Antibody variants against an EthD domain-containing protein

The surface we are looking at belongs to a fungal EthD domain-containing protein. Our antibody Fv covered a patch where helices, strands and loops meet, with hydrophobic and charged side chains lying close together.

Here is the target: MPAIITVAYPRPSGEVKFDLQYYLDKHMPLVSKTWGPSGLKSWTITEHSEGPYVIQAILQWESAGAFGTAAATEGGKEIFADVPNFTDLQPIVLTGEVKGTWSA

And here is the starting antibody: VH: QVQLQQSGPRLVRPSQTLSLTCAISGDSVTSKAAAWSWIRQSPSRGLEWLGRTRYYYTWKNEYAVSVKSRITVNPDTSRNQFTLQLNSVTPEDTALYYCARETRAEFLSGFDYWGQGTLVTVSS VL: QSALTQPASVSGSPGQSITISCTGTSSDVGYSPQVTWYQQHPDKAPKVLLYYQSIRASGVSSRFSGSKSGNTASLTISGLQAEDQADYHCSSPVNQDTLVFGGGTKLTVL

Modelled complex:
């Protein structure tokens, strides 16, 4: 069952510190290299000027199980350990099974 | 391997300032993957988070609303430690005080290393 | 401000399952998935059991599980054992940068 994993970085009460260039140029390529072979199909990053989250990553996976397995490996640990290199924000992770799609 | 060692007085008189120190080994007070907190525990209120100091290219401090007007948490990078100052104490500040490391390196957050605890009594 | 609400005590017999609740508001438990559960034995500092409402810390038995619905998080202990007798605490961020603990629950294993 295909899944969408949402990683969202909450907006802090003070100054937002998020190095988007590092995220796009270093972190997300690390994610692609590490998890592409394990079932990650695509990612999309959005920046939000207002609302409860500042940055959102939308990850398409073969399944929620494939994500869970990949996240538990040494490669997953490397990805998570990279977060302080671009932000001090603590992300949330939402796992959803795909129940419908539409494309134009 | 991370250890937190507390020091400071066990008896403080009302209206004075409570001061405690937490020395860190096995990690750095400037770690971008951590925050450094003070937590106290009493029979009547249980665990109570008081405040933290943390470094991410600049220093930030966050304090619990209940003590915000009286508390300061300061890092000391040269000694790899951090301190608690709680002004104008009353007997209600009597508690077992802990320093603790809050991991922030991953999407998981929690107090994974704690000091040994210091029982502070506020009494005349 | 207010501590998260936990029952003051819970008891169970060896082998049974019990659940400890942690109820807050839309500003803490209802806002953040970062609910953390701690176990504390007498005269010891608390130890993390679950991060992120349900993810077990290293070395924690699969008998410990967690969930959250609305403003309430729950810790479930299945197959109770004598060593599970301890105090249990929850915590949640409040809005963004501060946090609060629950009042604590004393678990007695009979």
């Amino acid at each position: 069952m295909p899944a969408i994993i949402t990683v969202a970085y909450p907006r802090p009460s003070g100054e937002v510190k998020f190095d988007l260039q590092y995220y796009l140029d270093k972190h997300m390529p690390l994610v692609s290299k590490t998890w592409g072979p394990s079932g990650l199909k695509s990612w999309t990053i959005t920046e939000h000027s207002e609302g409860p989250y500042v940055i959102q990553a939308i990850l398409q996976w073969e399944s929620a199980g494939a994500f869970g397995t990949a996240a538990a490996t040494e490669g997953g640990k490397e990805i998570f350990a990279d977060v302080p290199n671009f932000t001090d924000l603590q992300p949330i992770v939402l796992t959803g099974e795909v129940k419908g799609t539409w494309s134009a | 391997q991370v250890q937190l060692q507390q020091s400071g007085p066990r008896l403080v008189r009302p209206s004075q300032t409570l001061s405690l120190t937490c020395a860190i080994s096995g990690d750095s007070v400037t770690s971008k993957a951590a925050a450094w907190s003070w937590i106290r525990q009493s029979p009547s209120r249980g665990l109570e988070w008081l405040g933290r100091t943390r470094y991410y290219y600049t220093w930030k401090n966050e304090y619990a609303v209940s003590v915000k007007s009286r508390i300061t948490v300061n890092p000391d990078t040269s000694r790899n430690q951090f301190t608690l100052q709680l002004n104008s104490v009353t007997p209600e500040d009597t508690a077992l005080y802990y320093c603790a490391r809050e991991t922030r390196a991953e999407f998981l957050s929690g107090f994974d290393y704690w000091g040994q605890g210091t029982l502070v009594t506020v009494s005349s | 401000q207010s501590a998260l609400t936990q029952p003051a005590s819970v008891s169970g017999s060896p082998g049974q399952s019990i659940t400890i609740s942690c109820t807050g508001t839309s500003s803490d438990v209802g806002y953040s998935p970062q609910v953390t559960w701690y176990q504390q034995h007498p005269d010891k500092a608390p130890k993390v059991l679950l991060y992120y409402q349900s993810i077990r810390a290293s070395g924690v038995s699969s008998r410990f599980s967690g969930s959250k619905s609305g403003n309430t998080a729950s810790l479930t202990i299945s197959g109770l054992q004598a060593e599970d007798q301890a105090d249990y605490h929850c915590s949640s961020p409040v809005n963004q940068d501060t946090l609060v603990f629950g009042g604590g629950t004393k678990l007695t294993v009979l």

Every structure and every verdict on binding here came from computation rather than experiment. I will mark heavy- and light-chain residues with H: and L:, and leave target residues bare. Numbering runs sequentially along each chain, following no antibody scheme. Each variant was compared with the baseline, the best design up to that point.

1. The antibody bearing H:F107→L was predicted to engage the target far more tightly than the starting baseline. In CDR-H3, the phenylalanine had rested against F80 on a target helix and V93 on a strand. Leucine kept only F80 in this model, so added contact did not explain the gain. Perhaps a smaller, more flexible hydrophobic group fitted better than a rigid ring. The replacement was carried forward.

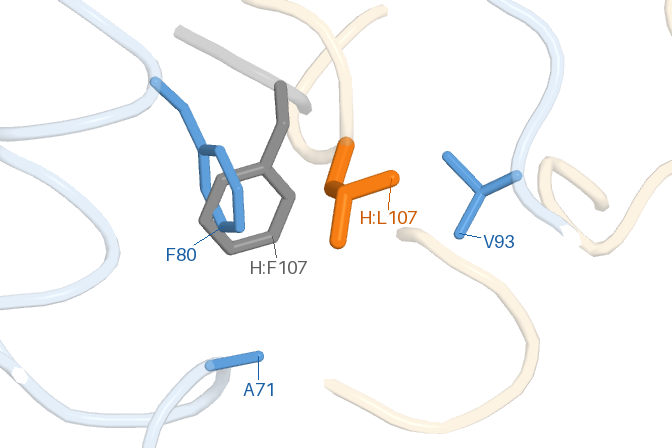
H:F107→L near A71, F80 and V93, with the old binder laid onto the new pose, the old side chain gray, the new one orange and target residues blue. Throughout, dashed lines are the polar contacts of just the one model drawn; a bond that most other predictions lack is treated as absent in the text.

2. As for H:A105→R, the binder ended up with about the same predicted binding. This CDR-H3 alanine had only grazed F80 and A81, whereas arginine lay against A81. It found no charged partner, which may be why the extra reach bought nothing. The baseline stood.

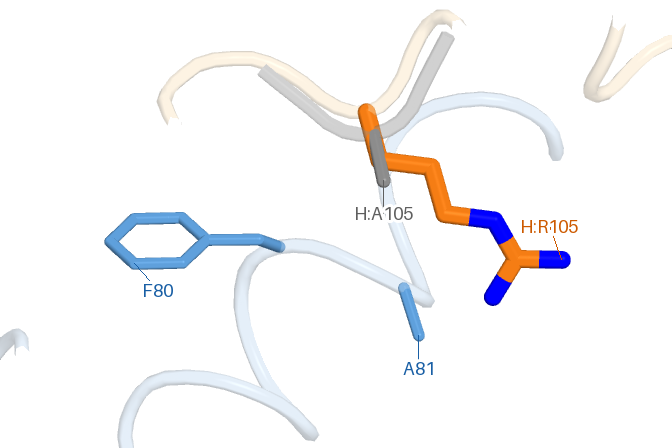
H:A105→R beside target residues F80 and A81.

3. Following H:Y57→L, the target was expected to be bound worse than by the baseline. Both side chains, in CDR-H2, leaned on K17, so the contacts alone did not explain the loss. An aromatic face can interact favorably with a lysine's charge, and leucine may have missed that attraction. Tyrosine stayed.

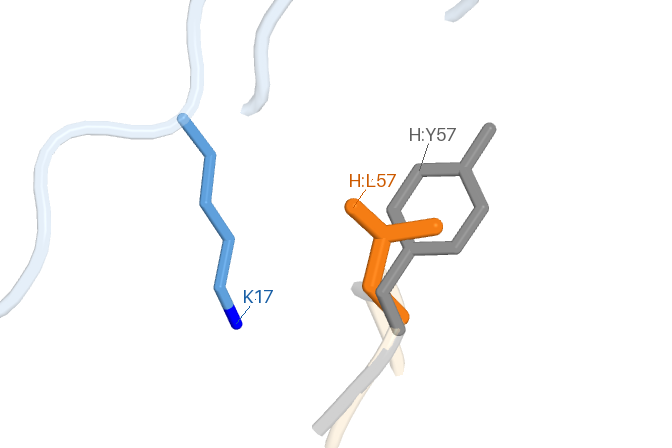
H:Y57→L beside target residue K17.

4. For the H:R104→V variant, the computed interface bound far worse. The CDR-H3 arginine had lain against Q90, in a target loop. With valine, the antibody could not be placed reliably, so I cannot tell you its contacts. A short side chain plausibly removed support that this loop needed. Arginine was retained.

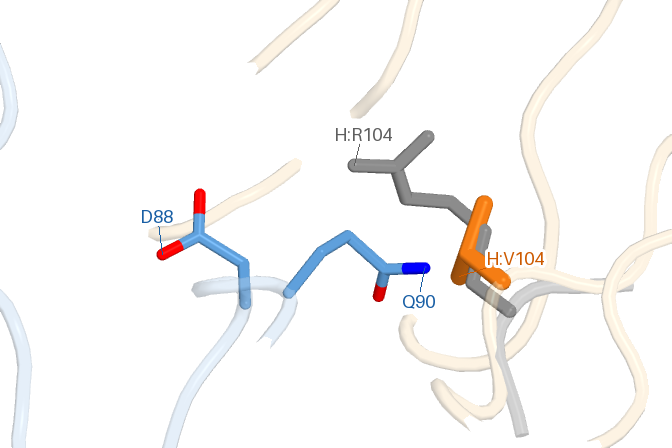
H:R104→V near D88 and Q90, with the variant laid onto the earlier design's pose.

5. When H:T58→K went into the binder, predicted affinity fell. Threonine, in CDR-H2, had hydrogen-bonded to K17, while lysine formed a salt bridge with E15 instead. That sounds like a fair trade, but it gave up the bond to K17 and probably put positive charge uncomfortably near that target lysine. The baseline did not change.

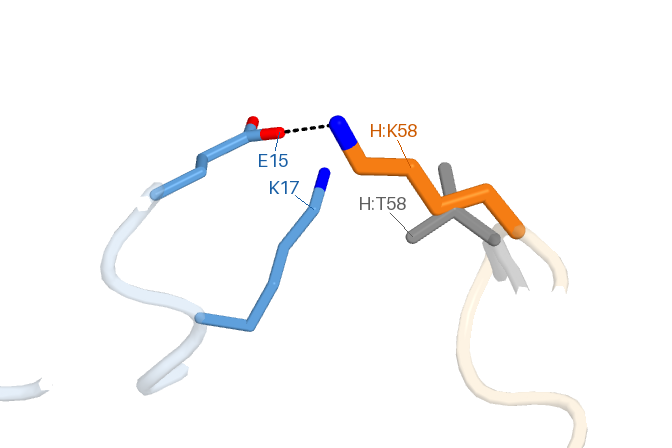
H:T58→K with target residues E15 and K17.

6. Once H:T58→D was in the sequence, modelled affinity was higher. The hydrogen bond to K17 became a salt bridge, although the aspartate also sat near the negative E15. Put this beside the lysine variant, and you can infer that complementing K17 mattered more than complementing E15. Aspartate joined H:L107 in the baseline.

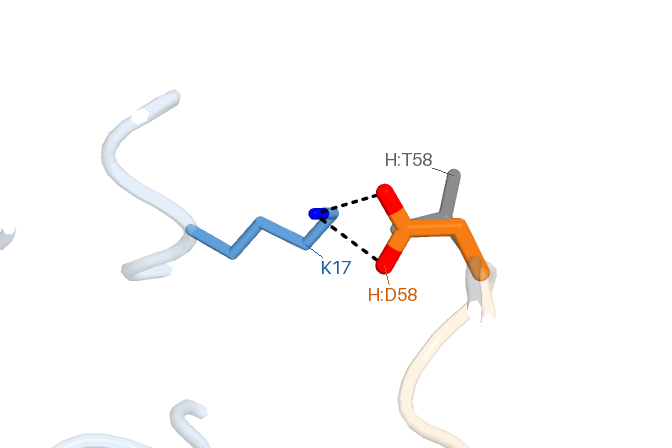
H:T58→D with target residue K17.

7. The antibody bearing L:R56→K was predicted to hold the target about as tightly as the baseline did. This CDR-L2 arginine had only brushed K77, and lysine made no lasting contact. Swapping positive side chains at the rim apparently mattered little, and the replacement was not kept.

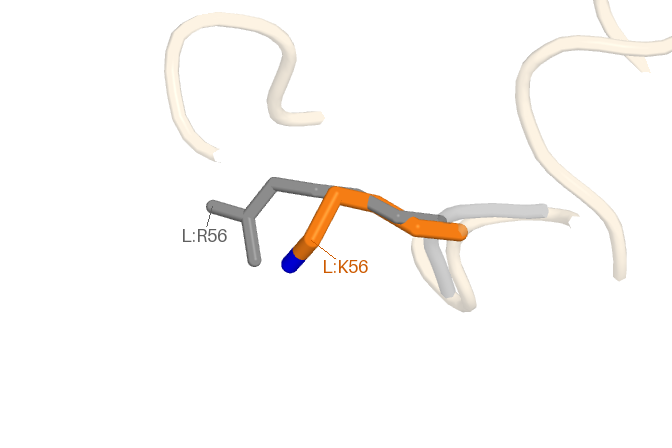
L:R56→K, with no target residue close enough to be drawn.

8. As for H:R104→S, the binder ended up binding far worse in the calculation. Where arginine had met Q90, serine left no trustworthy arrangement of the complex to inspect. Small and polar thus fared like small and hydrophobic, which suggested that the position needed reach, charge or both. Arginine stayed.

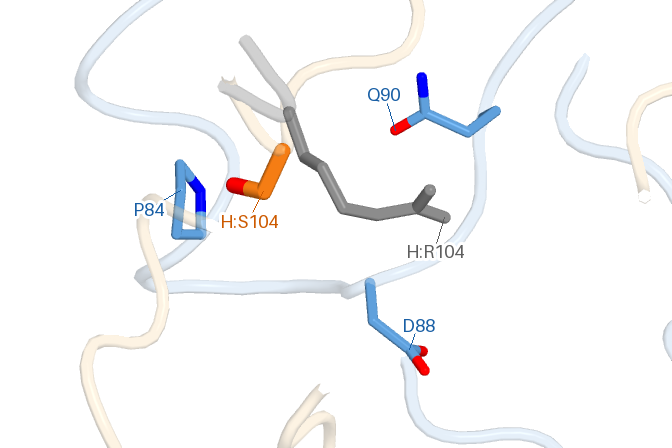
H:R104→S near P84, D88 and Q90, with the variant laid onto the earlier design's pose.

9. Following H:K32→Y, the target was predicted to be bound worse than by the baseline. Lysine and tyrosine alike only skimmed P84 from CDR-H1. Elsewhere, L:Q34 even gained a hydrogen bond to the backbone of P91. The contacts did not account for the decline, and the variant was set aside.

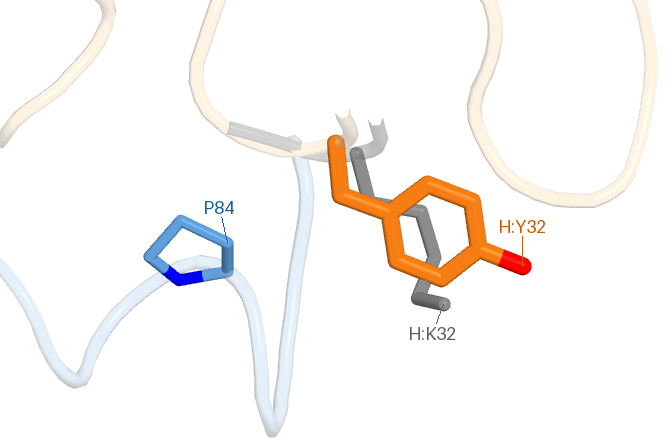
H:K32→Y beside target residue P84.

10. For the H:E106→G variant, the modelled interface bound better. Glutamate, in CDR-H3, had pressed against F80 and P91, while glycine made only glancing contact with F80, V83, Q90 and P91. Why would less contact help? Burying a carboxylate against nonpolar groups costs it favorable interactions with water, so removing it may have lifted a penalty. Glycine may also have let the loop relax. This became the new baseline.

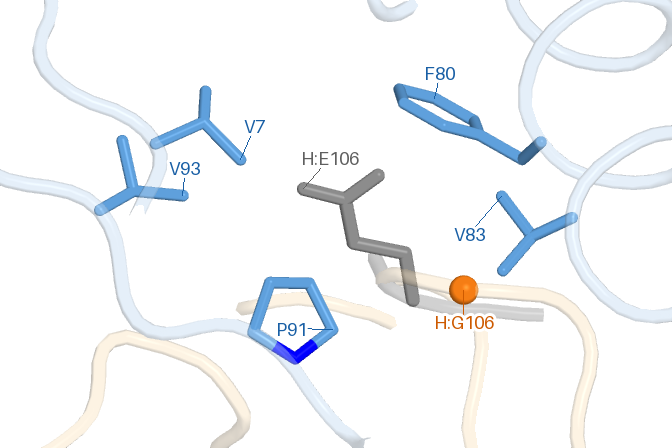
H:E106→G among target residues V7, F80, V83, P91 and V93.

11. When H:R104→Y was put into the binder, computed affinity fell. Tyrosine preserved the contact with Q90, but H:R54 lost its salt bridge to D88, instead lying against that residue and hydrogen-bonding to its backbone. The drop was milder than with valine or serine, so bulk seemed to supply part of what arginine offered. The baseline kept arginine.

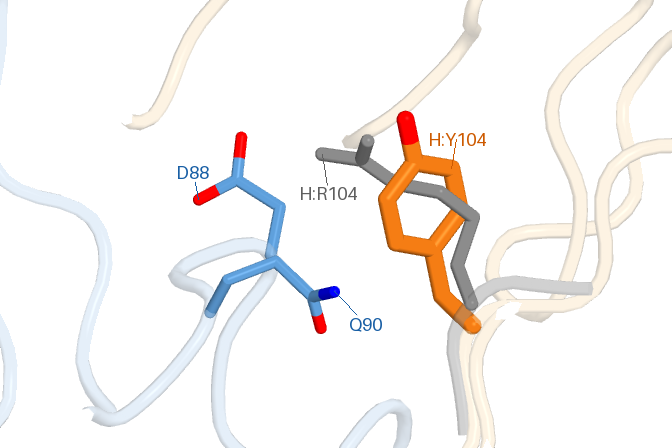
H:R104→Y with target residues D88 and Q90.

12. Once L:Y31→I was in the sequence, predicted affinity was essentially unchanged. The CDR-L1 tyrosine had rested on I92, in a target strand, and isoleucine found no consistent partner. That contact apparently contributed little, a reminder that touching the target need not mean holding it. The baseline remained as it was.

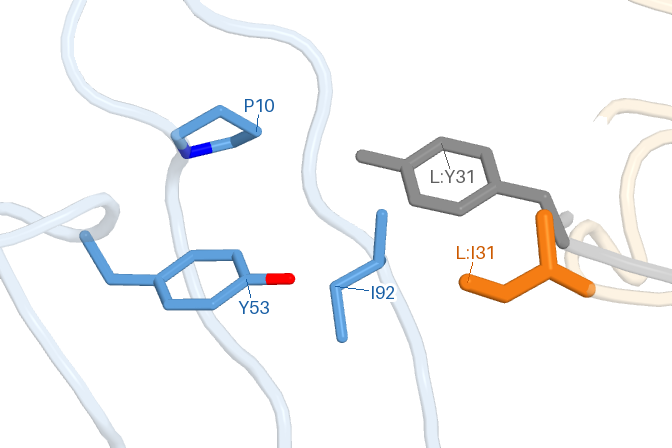
L:Y31→I near target residues P10, Y53 and I92.

13. The antibody bearing H:L107→K was expected to engage the target far less tightly than the baseline. In that baseline, leucine touched both F80 and V93. Lysine kept only F80, and L:I55 also lost its contacts with A71 and A72. A charge in this hydrophobic patch was probably costly and may have unsettled the neighboring light chain. Leucine stayed.

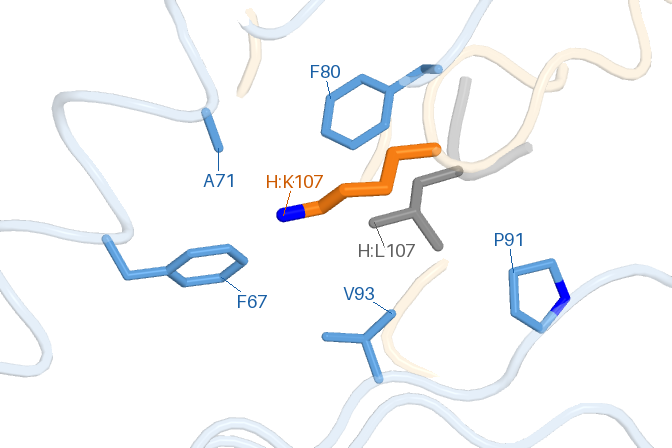
H:L107→K among target residues F67, A71, F80, P91 and V93.

14. As for H:Y56→N, the binder ended up with far worse predicted binding. This CDR-H2 tyrosine had nestled among K17, P84, T87 and D88, hydrogen-bonding to the backbones of P84 and T87. Asparagine kept just the P84 hydrogen bond and the D88 contact. Meanwhile H:A33 came away from P84, and H:D58 had D88 rather than E15 as its like-charged neighbor. The small amide seemed unable to fill the ring's place, and it was not kept.

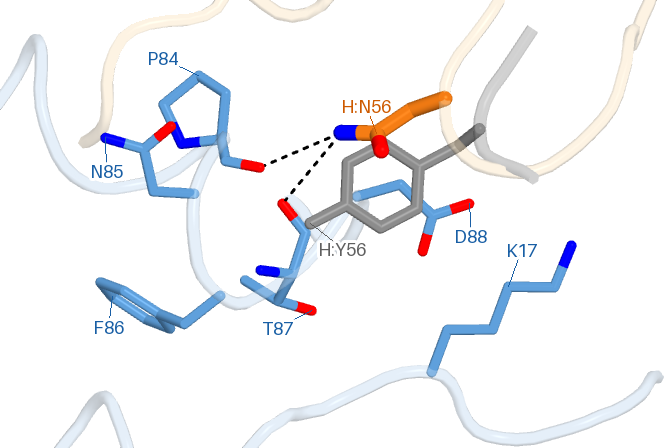
H:Y56→N with target residues K17, P84, N85, F86, T87 and D88.

15. Following H:Y56→R, the target was modelled as bound far worse than by the baseline. Arginine still touched T87 and D88 and bonded to the P84 backbone, but lost the K17 contact and the T87 hydrogen bond. L:Q96 gained contact with Q90, including a backbone hydrogen bond, and H:D58 no longer sat near E15, yet these shifts did not compensate. Length and polarity were apparently no substitute for tyrosine's shape, so tyrosine remained.

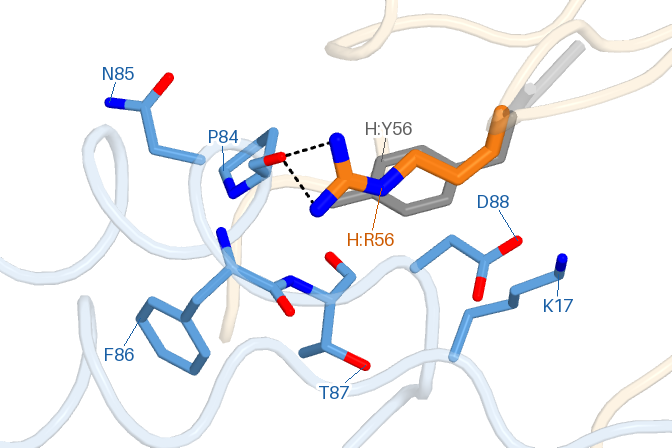
H:Y56→R with target residues K17, P84, N85, F86, T87 and D88.

16. For the H:S109→N variant, the computed interface bound much as before. Serine, in CDR-H3, had scarcely reached Q90, whereas asparagine hydrogen-bonded to it. Such a bond may simply have replaced one to water, leaving little net gain. The replacement was not carried forward.

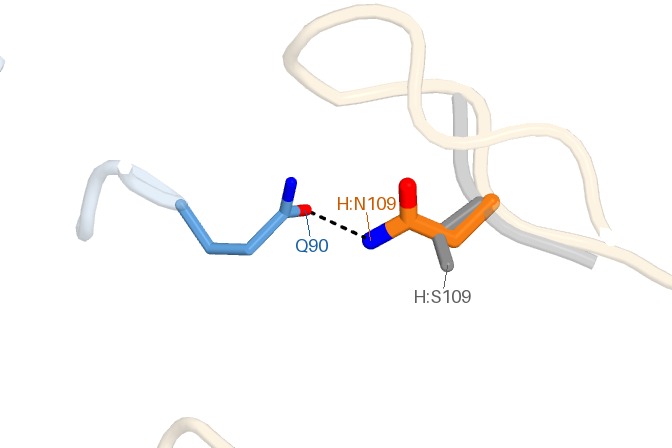
H:S109→N beside target residue Q90.

The best design overall was therefore variant 10, carrying H:F107→L/H:T58→D/H:E106→G. It was predicted to bind far better than the start, and its interface was modelled with confidence.

Here is its sequence: VH: QVQLQQSGPRLVRPSQTLSLTCAISGDSVTSKAAAWSWIRQSPSRGLEWLGRTRYYYDWKNEYAVSVKSRITVNPDTSRNQFTLQLNSVTPEDTALYYCARETRAGLLSGFDYWGQGTLVTVSS VL: QSALTQPASVSGSPGQSITISCTGTSSDVGYSPQVTWYQQHPDKAPKVLLYYQSIRASGVSSRFSGSKSGNTASLTISGLQAEDQADYHCSSPVNQDTLVFGGGTKLTVL

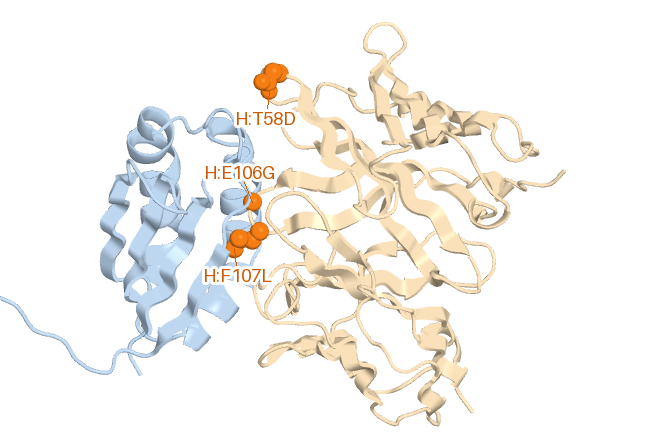
The whole final complex, with the target pale blue, the binder pale orange and the side chains that differ from the start as orange spheres.

So what did this target want? At the hydrophobic patch around F80, P91 and V93, the predictions favored leucine at H:107, over phenylalanine or lysine, and glycine over glutamate at H:106. Around K17, they favored an aromatic ring at H:57 and a negative charge at H:58. They depended heavily on H:Y56, set against P84, T87 and D88, and on the long, positive H:R104 against Q90, while H:R54 and H:K60 formed salt bridges with D88 in the final model.

The predictions argued against charge in the hydrophobic patch, lysine at H:58, tyrosine at H:32, small side chains at H:104 and giving up the ring at H:56. Extra contacts from H:105 or H:109 brought no clear benefit. What they favored was a side chain whose shape and charge suited its particular neighbors on the target.